# Ranking minibinder variants against a GNAT family acetyltransferase

The target is a GNAT family acetyltransferase from Shouchella.

Target sequence: MTYWTKVATSEQEHSDCASVRHHVFIEEQGVSPSIERDQHDESATHIIMYDEKTPIGTGRVRLLAHNEAKIERVCVVKEKRRSGAGKQLMTALEEASARMGAKAAKLNAQTHASYFYEKLGYTVTSPEFIDAGIPHVTMSKPLTSKSGLIAD

Starting binder: MTKEEIKKYRINEFFKLLFEKGLGDDEISAHSARPIVLKLFDENPGLSFEELLEIFIERLKEYESR

Here is the predicted structure of the unmutated complex.
């Protein structure tokens, strides 16, 4: 299976991001539509993942203070889970973050999913907290840790 | 530790097992599995992880076929 990613720039690509989030967060997971979209959607960089022409995954990144990027709204449609899509999507989000000048990526993970992010190089950086009734932790990863990837 | 803290600990360890078995190989898979896992632990408090895993696989297949 060969999935591909890009930064969403056209109206159709932004609509594809919204459609994936609608299917996963609103329809599957029951998130209220009034909460799922927020003001950060307008300023964030959005990644869209396709299988051929079909939108299958998305996430967004926004630059924070202190050269950190916040990765949010990461999801893959049910039919494409456990196929490596999530890892590929995170790679694309981290690359976009680094291009924006971020030196670290930051995310809030459900505590039960933290092991997935640990295997991607993230570490827990907060106490556990409850969001929408589900335990979460904040996790962070340095983005420039590999020598030879970026010229001095 | 309270009963709820012990249950939470066991659930977290079960998710690690799922990841190691390739059944929770990304964050989205673990996120979708959570309602299944919670119900599984509520209904089967005395089962081993091996027994829970067998039931989980059946329920995940059902969930994904909808």

All structures and outcomes here are computed predictions, not laboratory measurements.

## L23I/R34K

Q: Binder loop residue L23 grazes target R82, while R34, in the binder's second helix, lies against target H112 and I134. What does L23I/R34K do?

A: It ranks worse than the start, which remains the current lead. No reliable complex is predicted. Lysine may be a poor substitute for arginine's broad, flat tip, but either mutation could be responsible.

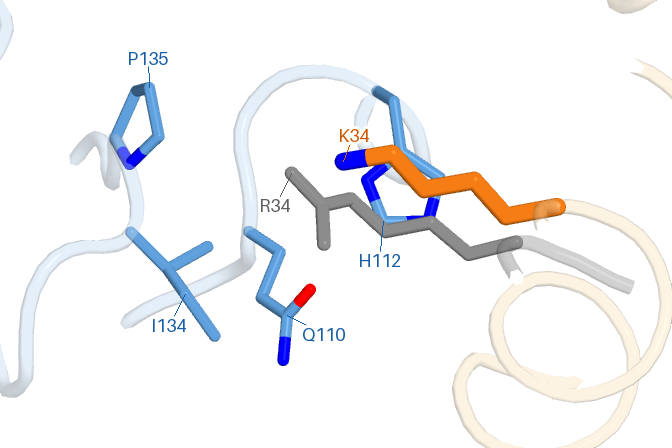
R34K near target H112 and I134, with the old side chain gray, the new one orange and target residues blue. Throughout, dashed lines are the polar contacts of just the one model drawn; the text follows the consensus of the predictions, so the two can differ.

## D25P

Q: Binder loop residue D25 rests against target R82. How does D25P compare?

A: It ranks about the same and is not kept. The proline skims target F116, while binder E27 and S32 lose hydrogen bonds to target Y117 and E28, respectively. The contacts do not explain why the ranking holds.

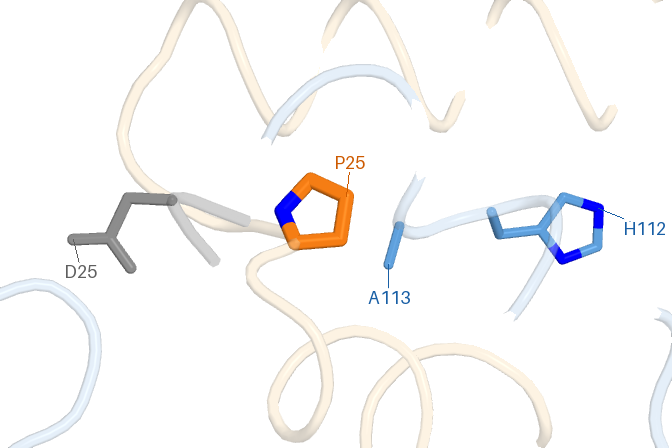
D25P with target H112 and A113, the old binder overlaid on the new pose.

## N12Y/L23F/H31L

Q: Binder N12 brushes target T111 and H112, binder L23 grazes target R82, and binder H31 hydrogen-bonds to target Q29 and Q110. What follows from N12Y/L23F/H31L?

A: Predicted affinity hardly changes, so the current lead stays. Binder Y12 remains peripheral, F23 settles against target R82, and the new leucine meets target Q110 without histidine's hydrogen bonds. Added packing may offset lost polar contacts.

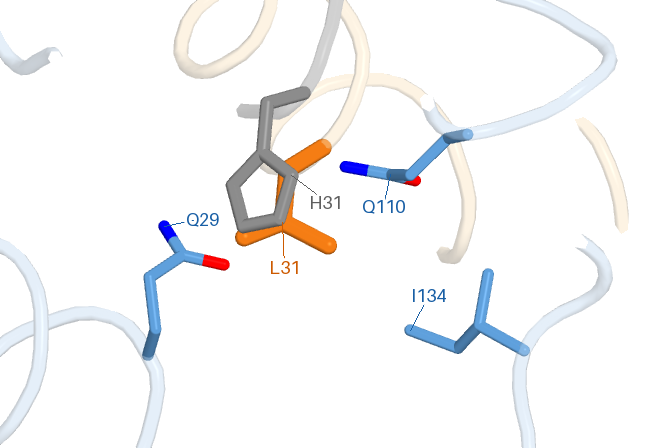
H31L beside target Q29, Q110 and I134.

## I28L/R34K

Q: In the second helix, binder I28 contacts target C75 and R81, and binder R34 contacts target H112 and I134. How does I28L/R34K fare?

A: It is expected to reduce affinity, and the binder cannot be placed with confidence. R34K now appears in two losing candidates, which casts suspicion on it without isolating it.

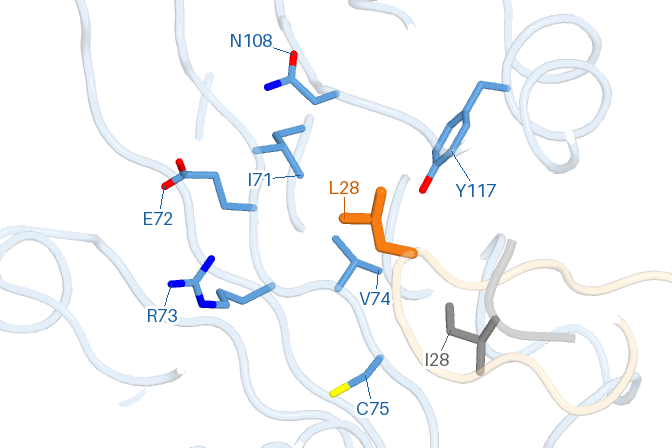
I28L near target V74, C75 and Y117, overlaid on the earlier design's pose.

## E64D

Q: E64, in the binder's third helix, forms a salt bridge with target R82. What happens when E64D shortens it?

A: The candidate ranks better and becomes the current lead. The salt bridge persists, so the shorter, less flexible acid perhaps holds its charge in a more favorable place.

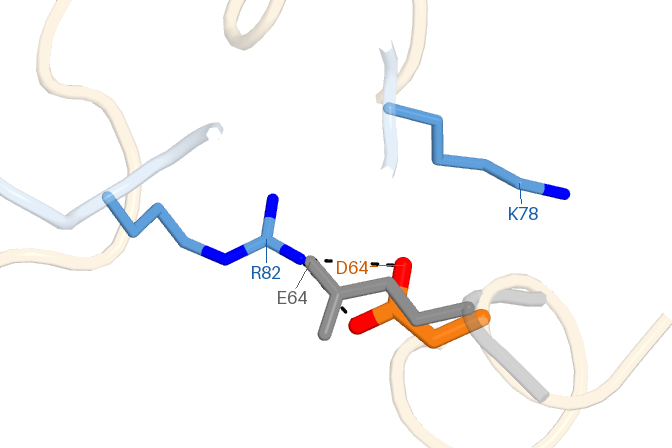
E64D beside target K78 and R82.

## K16V/E20V

Q: In the binder's first helix, K16 leans on target Y115, which binder E20 just reaches. Where does K16V/E20V rank?

A: Far worse, with no dependable structure for the complex. Valine may be too short to reach the tyrosine, and it also tends to weaken helices.

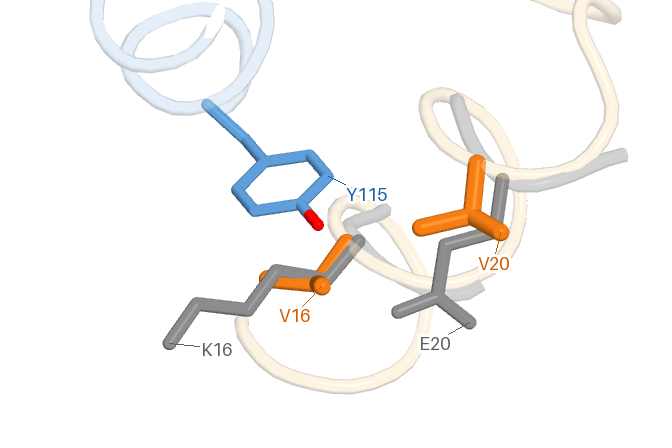
K16V/E20V near target Y115, overlaid on the earlier design's pose.

## F19M/I28L/L60W

Q: Binder F19 sits against target Y115 and F116, binder I28 among target V24, F25, C75 and R81, and binder L60 against target R82. What about F19M/I28L/L60W?

A: This is a predicted loss, and the new contacts are uncertain. All three positions stay hydrophobic, suggesting that shape matters, though no single mutation can be blamed.

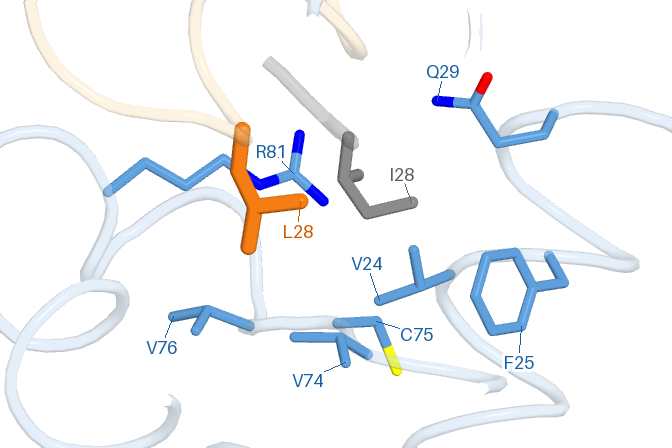
I28L among target V24, F25, C75 and R81.

## D64V

Q: Binder D64 carries the salt bridge to target R82. What does D64V bring?

A: It ranks worse and yields no trustworthy pose. Valine cannot pair with arginine as aspartate and glutamate do, so the missing charge is a likely cause.

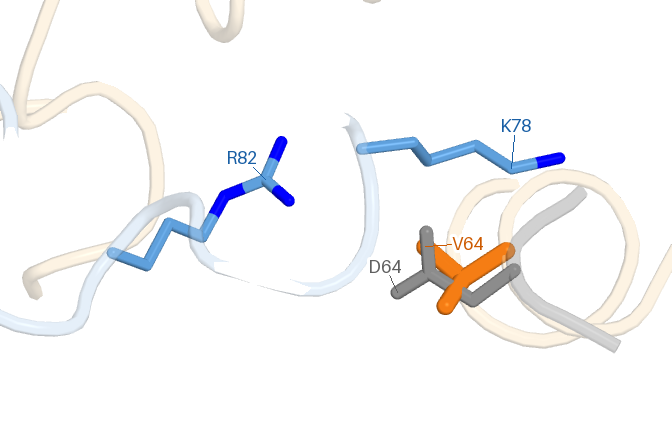
D64V beside target K78 and R82.

## F15M/D25M

Q: Binder F15 lies on target H112. In the current lead, binder D25 hydrogen-bonds to the backbone of target R82 and S83. How does F15M/D25M compare?

A: The predicted loss is large, and the binder's placement is unresolved. Methionine offers neither an aromatic face nor a carboxylate for backbone hydrogen bonds, and either absence could matter.

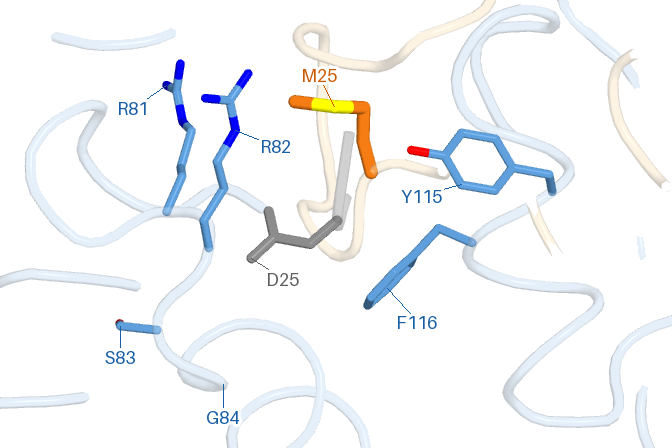
D25M near target R81, R82, S83 and G84.

## D26L

Q: Binder loop residue D26 rests against target F116. How does the hydrophobic replacement D26L fare beside that ring?

A: It ranks far worse, with no convincing complex. The ring contact does not explain this; aspartate's small size or polarity may support the loop's shape. An aromatic neighbor does not always call for a hydrophobic partner.

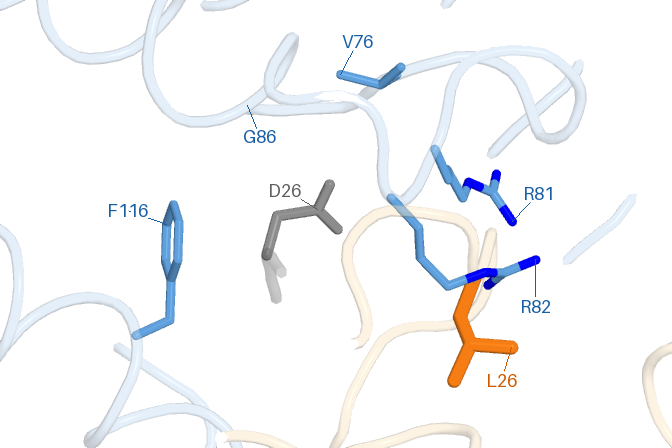
D26L near target G86 and F116, overlaid on the earlier design's pose.

## N12Y/K21S/I28L

Q: Binder N12 brushes target T111 and H112, binder K21 has no lasting target contact, and binder I28 nestles among target V24, F25, C75 and R81. What does N12Y/K21S/I28L do?

A: It is expected to reduce affinity, and its pose is uncertain. Every candidate containing I28L has lost ground, hinting that isoleucine's branching fits this patch, although that mutation never appears alone.

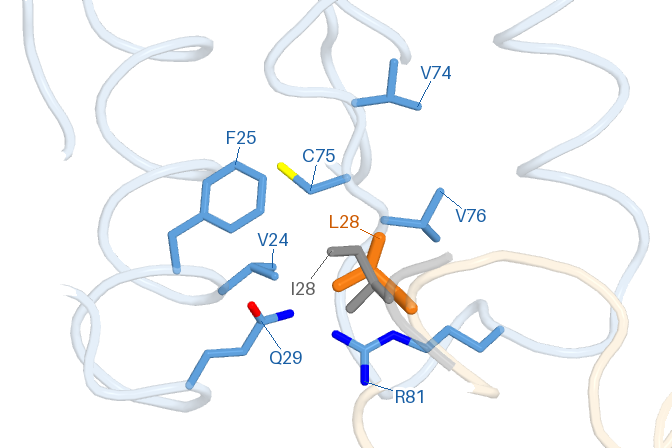
I28L with target V24, F25, C75 and R81.

## G24L/S32D

Q: Binder loop residue G24 has no consistent target partner, while binder S32 hydrogen-bonds to target E28 and R81. Where does G24L/S32D rank?

A: Far better, making it the current lead. Binder D32 forms a salt bridge with target R81, and binder L24 grazes target R82. The new charge pair plausibly outweighs both the nearby negative charge of target E28 and the hydrogen bonds lost by binder Y63 and R66. Replacing glycine may also steady the loop, so neither mutation earns sole credit.

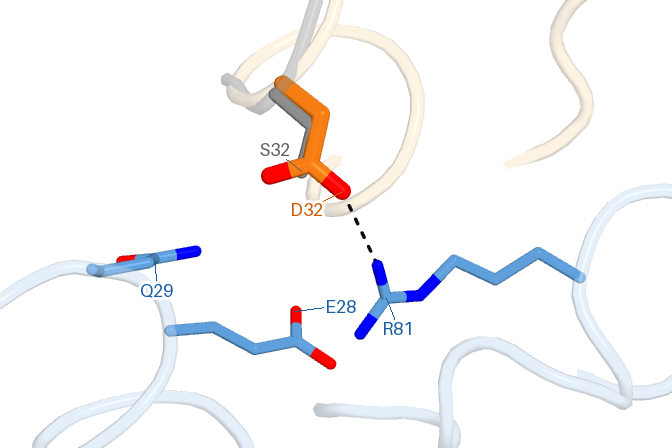
S32D beside target E28, Q29 and R81.

## L24M/D26L

Q: Binder L24 lightly touches target R82, and binder D26 still meets target F116. What follows from L24M/D26L?

A: A large predicted loss, with no reliable contacts to inspect. Given its earlier result alone, D26L is the likely cause.

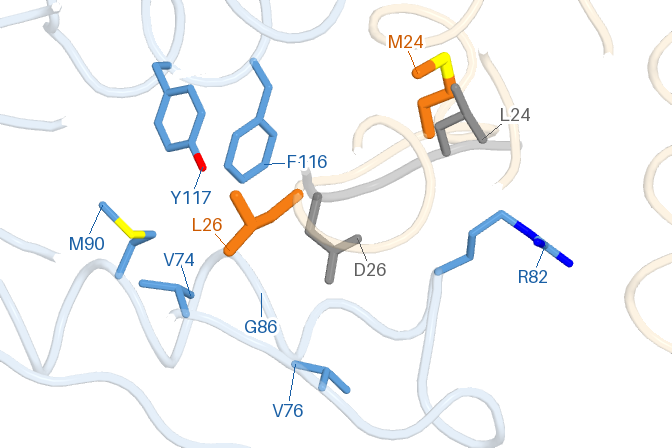
L24M/D26L near target R82, G86 and F116.

## H31Q

Q: Binder H31 lies against target Q29 and Q110, hydrogen-bonding to the latter. How does H31Q fare?

A: It ranks worse. Glutamine hydrogen-bonds to target Q29 instead and still touches Q110, but binder E27 loses its packing there. The histidine ring may organize this polar patch better than a flexible amide.

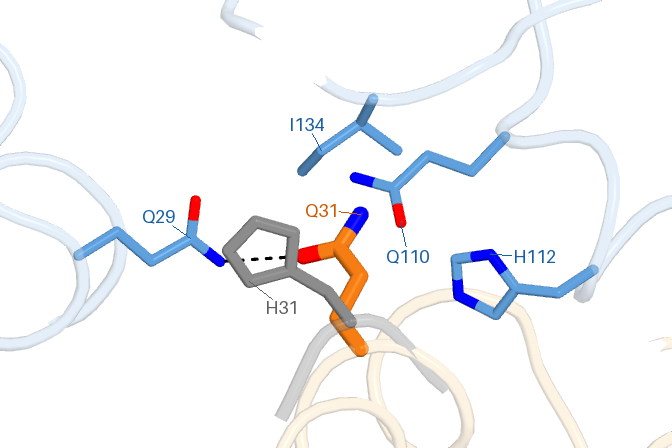
H31Q beside target Q29 and Q110.

## E20D/L60F/D64E

Q: Binder E20 now rests on target Y115. Binder L60 skims target R82, with which binder D64 forms a salt bridge. What does E20D/L60F/D64E do?

A: It is expected to enhance affinity and becomes the current lead. Binder D20 adds a hydrogen bond to target Y115, binder F60 makes no persistent target contact, and E64 keeps the salt bridge. Since aspartate earlier outranked glutamate at position 64, the new hydrogen bond is a plausible source of the gain, though L60F could help indirectly.

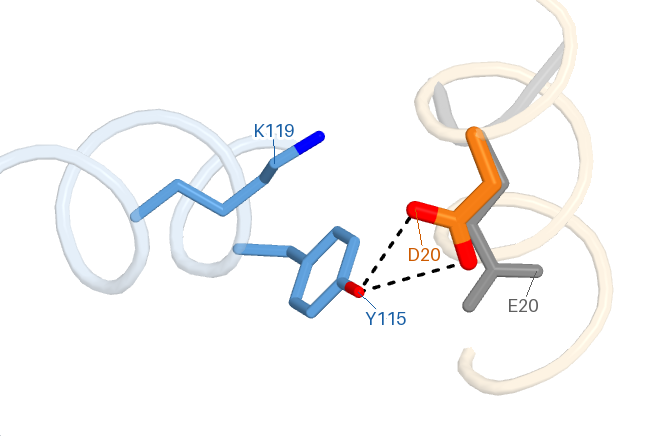
E20D beside target Y115 and K119.

## N12E/F19Y

Q: Binder N12 brushes target T111 and H112, while binder F19 covers target A113, Y115 and F116. How does N12E/F19Y compare?

A: The ranking is essentially unchanged, and the current lead stays. Binder Y19 keeps the ring's contacts, binder E12 approaches the like charge of target E128, and binder E27 gains contact with target A109. These effects may be small or may cancel.

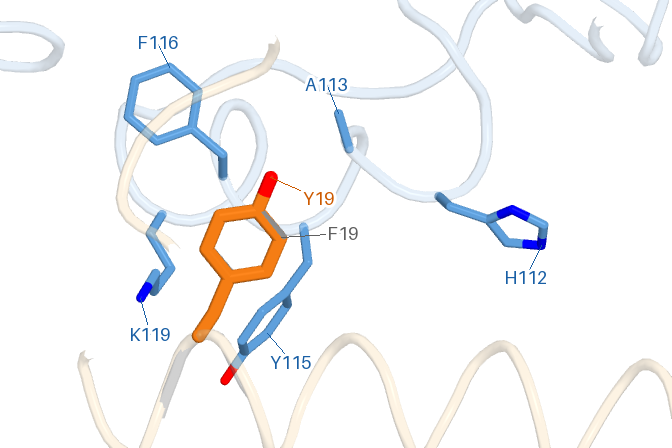
F19Y against target A113, Y115 and F116.

## E20D/G24L/S32D/L60F

The overall best design carries E20D/G24L/S32D/L60F, with position 64 back at glutamate. It ranks far better than the start, and its interface is confidently predicted.

Final binder: MTKEEIKKYRINEFFKLLFDKGLLDDEISAHDARPIVLKLFDENPGLSFEELLEIFIERFKEYESR

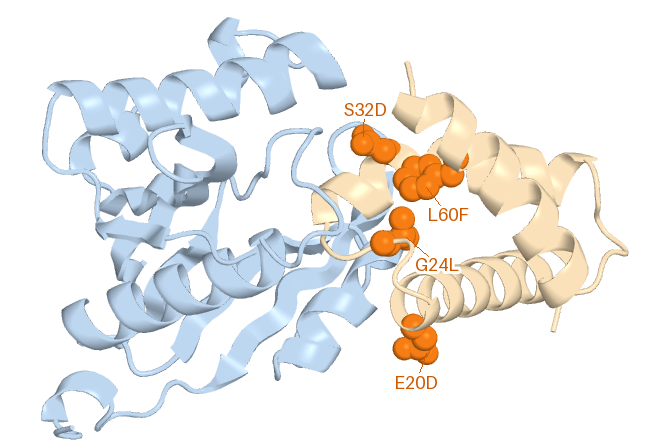
The whole final complex, with the target pale blue, the binder pale orange and side chains that differ from the start as orange spheres.

The predictions favor acidic binder residues around the target's R81 to G84 loop: D32 pairs with target R81, and either acid at binder position 64 pairs with target R82. Binder D25 hydrogen-bonds to that loop's backbone, although proline is tolerated in the starting design. Binder L24 accompanies D32 in the largest predicted gain.

On the binder's first helix, the favored pattern is F15 against target H112, an aromatic ring at 19, and K16 and D20 against target Y115. On its second helix, the best design keeps E27 hydrogen-bonded to target Y117, I28 in the patch around target V24 and F25, H31 at target Q110, and R34 against target H112 and I134.

The predictions argue most directly against D26L, followed by D64V and H31Q. They also disfavor K16V/E20V and F15M/D25M as pairs, while I28L and R34K remain suspect only through the combinations that contain them.